Researcher: The target is trans-aconitate 2-methyltransferase from Pseudomonadota: MSHPAADDVIALYQDHAAAFEKLRGAHALIERAWLADFLGLMPAGAAPRVLDLGCGAGTPIARHLIEQGCHITGVDTSQPLLDIAQASFPEHRWIAADMRQFSCPDTFQGVIAWHSFFHLTPDDQRPMFARFRRLAAPGAALMFTSGPAQGHAIGQFEGRPLYHGSLDPAEYRQLLADNGFEVLRHVANDPNCGGATIWLARQAMAA

The starting minibinder is: MSETVKVRRLGVSRDERGRKVVRGRLLVSIGRYPFDMEIVFVTAADDDQLDEKFASMARFVVAQLRSDAARLELLS

Structure prediction before any mutation:
């Protein structure tokens, strides 16, 4: 018998390759159902304001929300990507900033961190929940992606470090509750969303 | 973009609290972008579920790497 690691690689490789081909051929926006739930949770009103943390070039997430009538404030550290967003969506706000230090006098009806939040270390993730509270209007929707379990993935691309970190799901629930968010939906490894692990929560309504 | 994924579970140990710690390697190519990642996670799962839990973590990492590759493609 070869080493179990070799058998594991072959089986998982075949499964993931098939799933990737299906996903690539089937959908223009795999996040659509989750974005619809996010939009539906936001307080009623004209042109809800949404904060997109780690927005990149504004696609596909901010673009979809803009098409649905939201006003986007996008935050990302990459100026070249923000330049693309600005050119594509000039009536929206695109800010070069680190989400760990971002502040704003306005509050938002929705806060989303899609495939961005887990780049923070555990020590950087924990304080963000108080920041989410300060940026969220009463009744605001919060949606972010995480890992499905406590852990990390560490590697590199062309010598640059890549980091993905996740807290225990129970710790995320505690941090959300401590900061006034009610978890409305959580799915680990959603097969209808590319295997993403998603949290959808709502800020408590004003007392 | 074309995608290939190769995963290998490297071992299972226990931390100081007796929790299982699973380590593995993930080699992903998305289009022209190769990624080489080490995955480490904690689980209470029984030993016969560890392959499934490792696959779960691998799916999370691949989902994120698609976003990383998309950002790199826009900058190229």
């Amino acid at each position: 018998m070869s080493h179990p690691a070799a058998d594991d690689v072959i089986a998982l490789y075949q499964d993931h390759a098939a799933a990737f081909e299906k996903l690539r051929g089937a959908h223009a926006l795999i996040e659509r159902a989750w974005l619809a739930d996010f939009l539906g949770l936001m307080p009623a009103g004209a042109a809800p304001r949404v904060l997109d943390l780690g927005c990149g070039a504004g696609t596909p997430i901010a673009r979809h929300l803009i098409e649905q009538g939201c006003h986007i404030t996008g935050v990302d550290t990459s100026q070249p990507l923000l330049d693309i967003a600005q050119a594509s969506f000039p009536e929206h706000r695109w800010i070069a900033a680190d989400m760990r230090q971002f502040s704003c006098p306005d509050t938002f009806q929705g806060v989303i961190a899609w495939h961005s939040f887990f780049h923070l270390t555990p020590d950087d993730q924990r304080p963000m929940f108080a920041r989410f509270r300060r940026l969220a209007a009463p009744g605001a929707a919060l949606m972010f992606t995480s890992g499905p379990a406590q852990g990390h993935a560490i590697g590199q691309f062309e010598g640059r470090p890549l980091y993905h970190g996740s807290l225990d799901p129970a710790e995320y629930r505690q941090l959300l509750a401590d900061n006034g968010f009610e978890v409305l939906r959580h799915v680990a490894n959603d097969p209808n969303c590319g295997g993403a692990t998603i949290w959808l929560a709502r800020q408590a309504m004003a007392a | 973009m074309s995608e290939t994924v190769k995963v290998r579970r490297l071992g299972v140990s226990r931390d100081e609290r007796g929790r299982k710690v699973v380590r593995g390697r993930l080699l992903v190519s998305i289009g022209r972008y190769p990624f080489d990642m080490e995955i480490v996670f904690v689980t209470a799962a029984d030993d016969d579920q560890l392959d499934e839990k490792f696959a779960s973590m691998a799916r999370f990492v691949v989902a994120q790497l698609r976003s990383d590759a998309a950002r790199l493609e826009l900058l190229s």

Modeller: All structures and binding outcomes here are computational estimates, and none has been measured.

Researcher: What does V40D, in the binder's third strand, do?

Modeller: It is predicted to be neutral, so the starting design remains the parent. Like valine, aspartate rests against target H152 and pairs with it backbone to backbone. It adds another hydrogen bond to that histidine, while binder I39 and Q64 gain contacts with target A153 and H115, respectively, without apparent benefit.

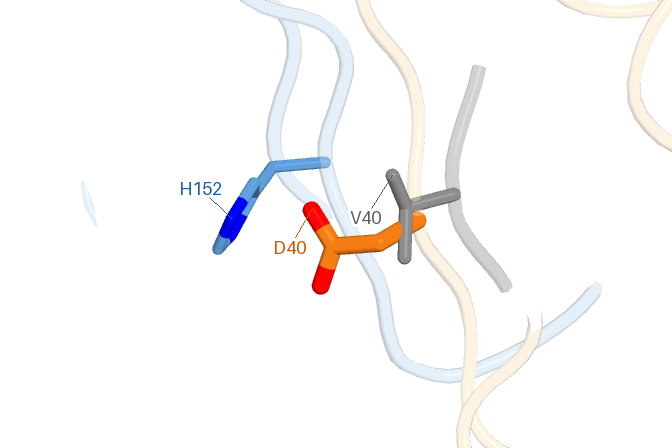
V40D beside target H152, with the old side chain gray, the new one orange and target residues blue. Dashes in these pictures mark polar contacts in a single prediction; a bond that most other predictions lack is treated as absent in the text.

Researcher: And leucine there, as part of S2D/V40L?

Modeller: The pair comes out level in the prediction and is not kept. Binder position 2, in a loop, has no lasting target contact either way. L40 preserves the packing and backbone bond with target H152. Since valine, aspartate and leucine all serve, the backbone pairing probably matters more than the side chain.

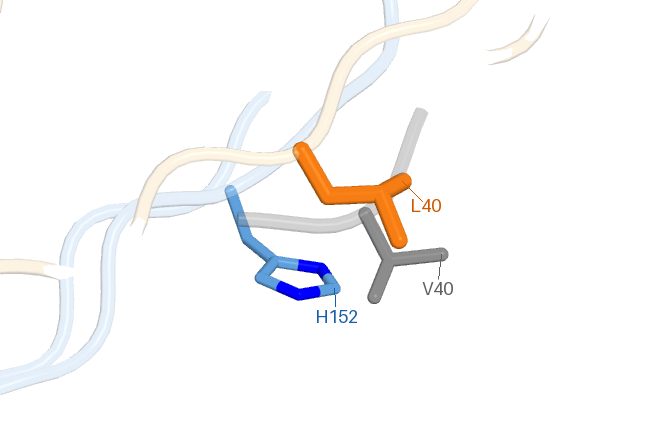
V40L next to target H152.

Researcher: What about V7D in the first strand?

Modeller: The calculation has no preference, so valine stays. Aspartate gives up the hydrophobic contact with target L12, and binder F60 loses touch with target F118 and H164. The contacts do not explain why these losses are tolerated.

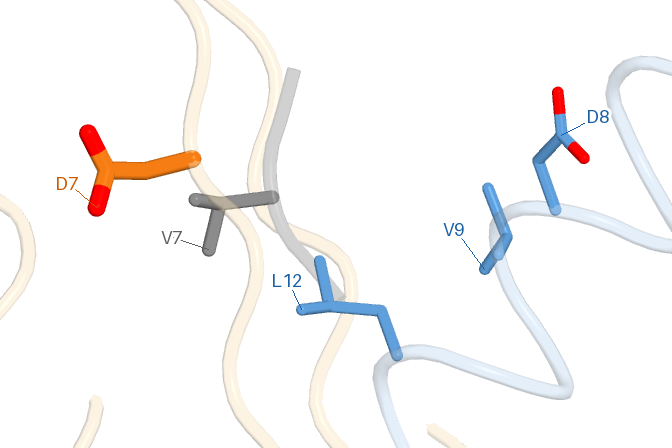
V7D with target D8, V9 and L12.

Researcher: How does K6M/P34W fare?

Modeller: It comes out behind in the prediction. Neither lysine nor methionine at position 6, in the binder's first strand, steadily engages the target. In the third strand, P34 sits against target F157, which tryptophan only grazes. The larger ring may fit poorly, though this round cannot separate the mutations.

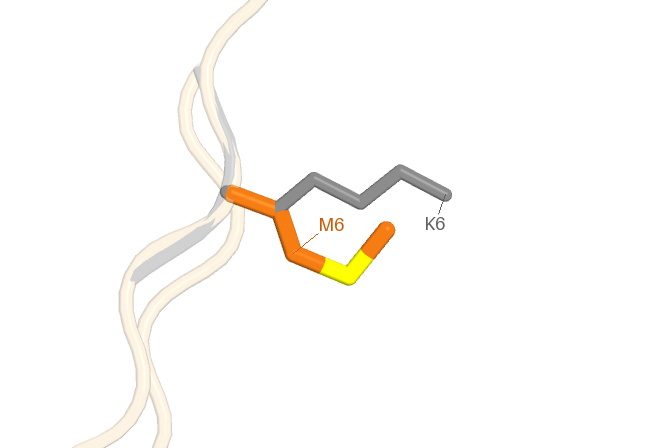
K6M, with the old binder overlaid on the new pose and no target residue near enough to draw.

Researcher: What happens with V42Y/L65W?

Modeller: The calculation strongly disfavors it. Y42, in the binder's third strand, retains valine's packing and backbone bond with target Q150. In the binder's helix, L65 lies against target H164, whereas tryptophan meets F157 and L162. Binder R66 also loses its hydrogen bond to the backbone of target G194. Extra bulk may unsettle the helix, but either mutation could be responsible.

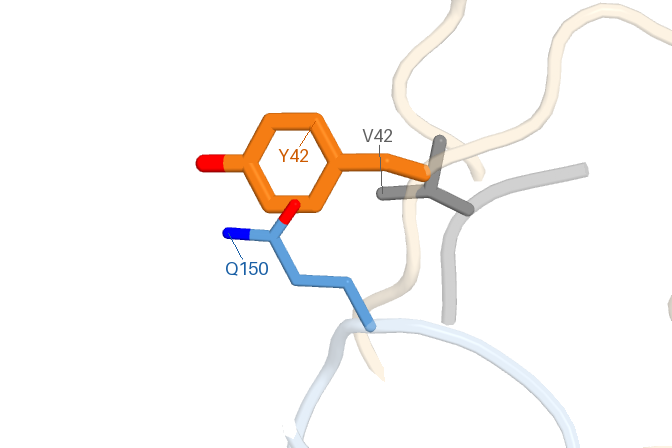
V42Y alongside target Q150.

Researcher: And M57F/D68H, both in the helix?

Modeller: This pair is predicted to be beneficial and becomes the parent. Methionine reaches only target P148, while phenylalanine also covers A149, G151 and H152. Binder position 68 trades a hydrogen bond to target H119 for packing against L162. A broad, flat ring plausibly suits the stretch where the target's loop runs into a strand, although the gain belongs to the pair.

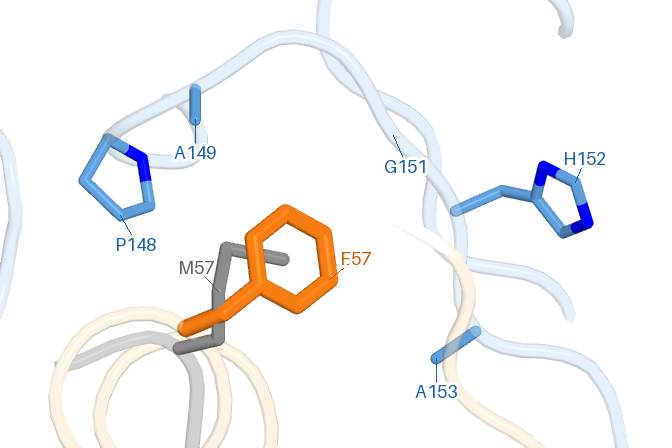
M57F among target P148, A149, G151, H152 and A153.

Researcher: On that parent, what does F60L do?

Modeller: By the model, it is much less likely to bind. From the binder's helix, F60 spans target F118, S146, G147, P148 and H164. Leucine retains only G147 and P148, and the binder changes position. Hydrophobicity alone seems insufficient without the ring's reach.

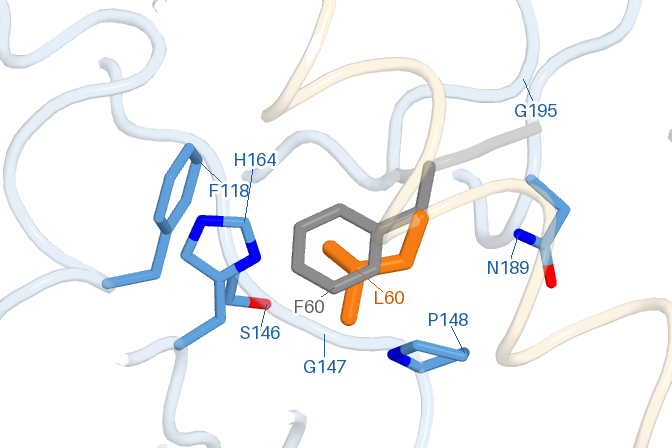
F60L with target residues including F118, S146, G147, P148 and H164.

Researcher: What about Q64L/R71Y, further along the helix?

Modeller: It falls far behind in the prediction. Leucine keeps glutamine's contacts with target F118 and H164 but loses H115, hydrogen bond included. Binder R71 forms a salt bridge with target D76 and leans on L81, whereas uncharged tyrosine hydrogen-bonds to H16 and lies against A19 and F20. The binder moves, and its R66, S67 and L75 lose contacts. The salt bridge may help position the helix, but neither mutation is tested alone.

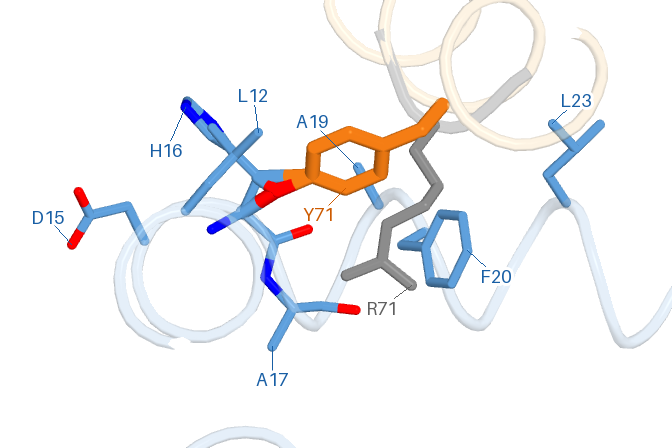
R71Y near target H16, A19 and F20, with the old binder overlaid on the new pose.

Researcher: How does E38F/L65T compare?

Modeller: It is predicted to be deleterious. Binder position 38, in the third strand, keeps its backbone bond with target I154. Binder L65 only brushes target L162 and H164 in this parent, and threonine makes no lasting contact. Binder R66 and S67 also let go of target G194 and H115, which suggests a less well seated helix without showing which mutation causes it.

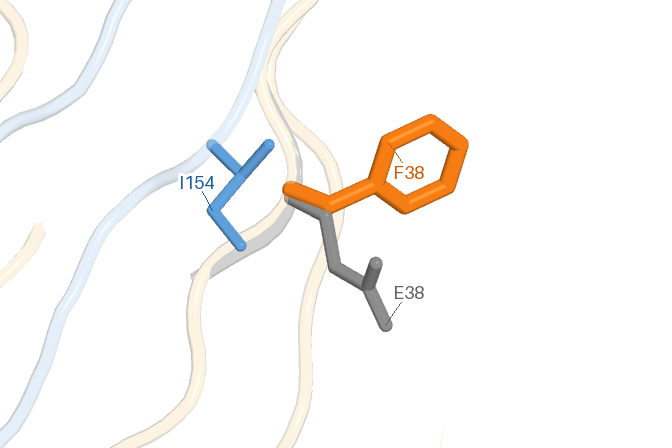
E38F beside target I154.

Researcher: What if methionine returns, in F57M/Q64R?

Modeller: The calculation disfavors that combination. Binder R64 reproduces glutamine's hydrogen bond to target H115 and its contacts with F118 and H164, but M57 reaches only P148. The binder shifts, losing links to target N189, G194 and H115. The missing ring is a plausible cause, though arginine's size and charge may contribute.

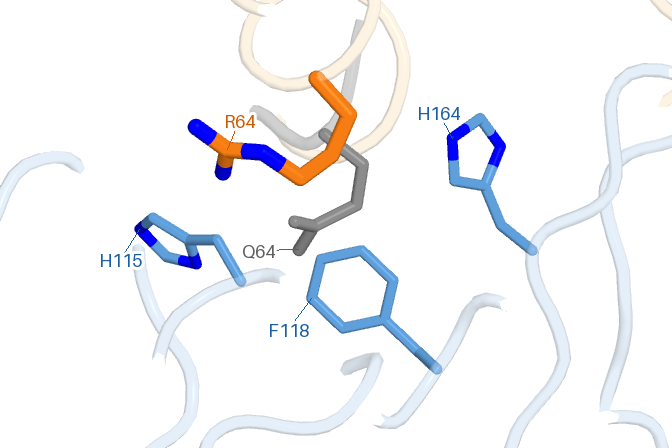
Q64R with target H115, F118 and H164.

Researcher: And S2N/F57L?

Modeller: That comes out far behind in the prediction, so F57 stays. Binder position 2 still has no steady partner, and leucine, like methionine, touches only target P148. The binder is displaced, losing its contacts with target G194 and H115 and the D76 salt bridge. Together, these paired rounds suggest that the ring at 57 helps seat the whole helix.

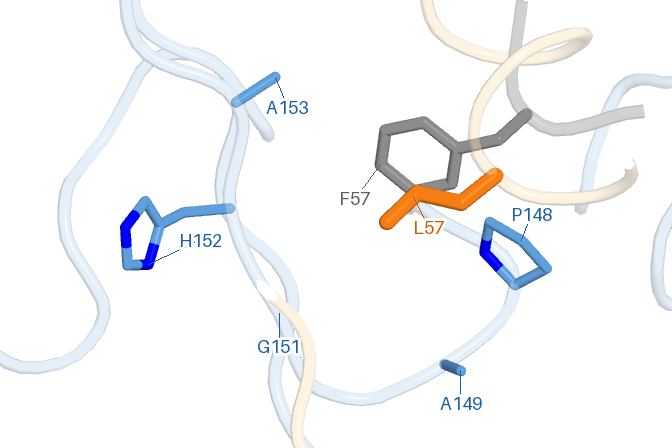
F57L among target P148, A149, G151, H152 and A153.

Researcher: Back in the first strand, what does L10N do?

Modeller: It is about as likely to bind as the parent, by the model, and is set aside. Leucine has no stable target contact, while asparagine pairs backbone to backbone with target D7. Binder V42 meanwhile stops packing against target Q150, so gain and loss may cancel.

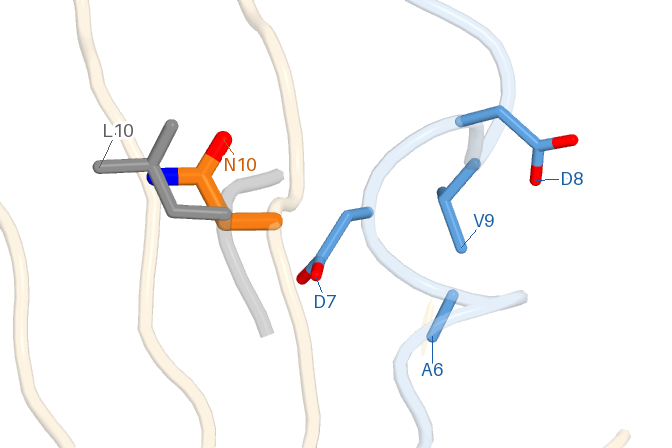
L10N near target A6, D7, D8 and V9.

Researcher: And R23A in the second strand?

Modeller: The prediction is a tie, leaving the parent unchanged. Neither arginine nor alanine holds on to the target, so the long, charged side chain seems dispensable. The binder does move, and its R71 gains a hydrogen bond to the backbone of target G54, to no evident advantage.

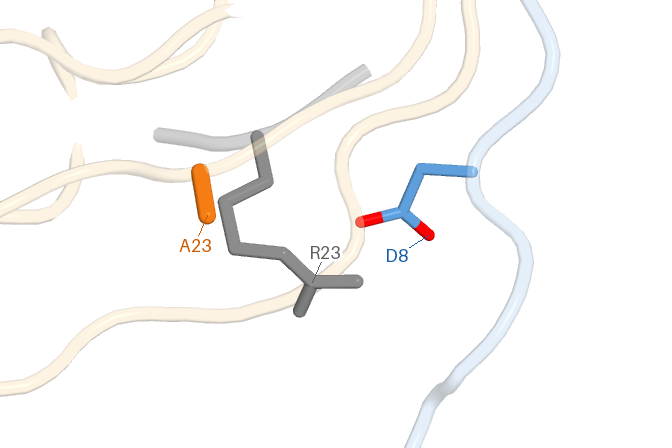
R23A with target D8.

Researcher: What does S2E do on its own?

Modeller: It is predicted to be neutral and is not carried forward. Glutamate, like serine, finds no steady target partner from this binder loop. The bond between binder R71 and target G54 appears here too, again without benefit.

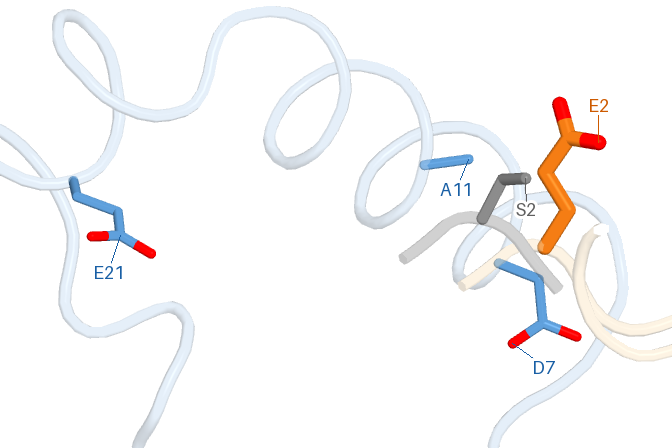
S2E with target D7, A11 and E21.

Researcher: What about Q64G in the helix?

Modeller: The calculation favors it, and it becomes the parent. Glutamine hydrogen-bonds to target H115 and presses against H115, F118 and H164. Glycine only skims the latter two, but binder V61 now reaches target H164. Glycine usually destabilizes helices, yet here removing the side chain may relieve crowding. That would fit the results with bulky leucine and arginine, although both come with another mutation.

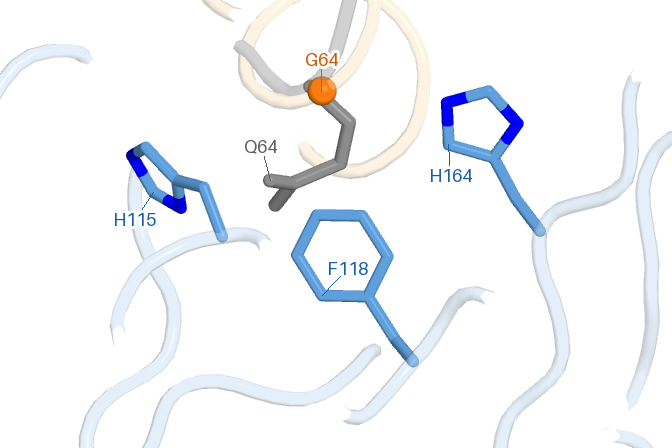
Q64G beside target H115, F118 and H164.

Researcher: Which design ranks highest overall?

Modeller: The one carrying M57F/Q64G/D68H, which comes out far ahead of the start in the prediction and has a confidently modelled interface: MSETVKVRRLGVSRDERGRKVVRGRLLVSIGRYPFDMEIVFVTAADDDQLDEKFASFARFVVAGLRSHAARLELLS

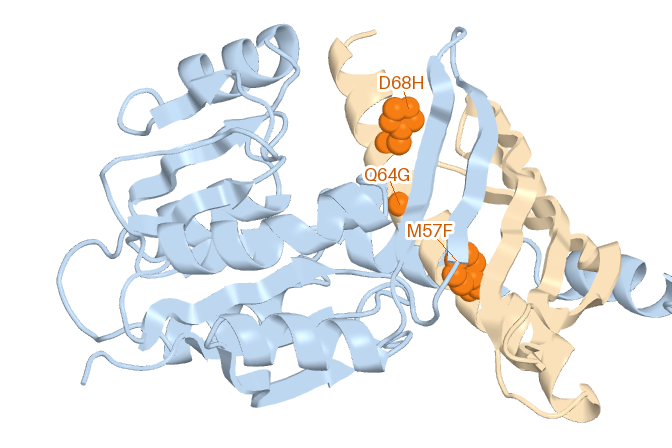
The whole final complex, with the target pale blue, the binder pale orange and side chains that differ from the start as orange spheres.

Researcher: What does this target want from a binder?

Modeller: The predictions favor a paired strand and a closely seated helix. Binder positions 38, 40 and 42 bond through their backbones to target I154, H152 and Q150, and position 40 accepts either an acidic or an aliphatic side chain. Nearby, binder Y33, F35 and M37 offer aromatic and hydrophobic surface around target F157 and L162.

On the helix, the calculation prefers phenylalanine at 57 and 60, both against target P148, and glycine at 64. Binder H68 meets target L162, though its own contribution is unresolved. The favored design also keeps binder R66 bonded to target G194, S67 against H115, positively charged R71 paired with D76, and L74 and L75 against L81.

The predictions argue against leucine at binder position 60 and, less directly, against removing the ring at 57. Tryptophan at 34, tryptophan or threonine at 65, leucine or arginine at 64 and tyrosine at 71 also deserve caution, though each appears only in a disfavored pair. Mutations tried alone at binder positions 2, 7, 10 and 23 offer no predicted advantage.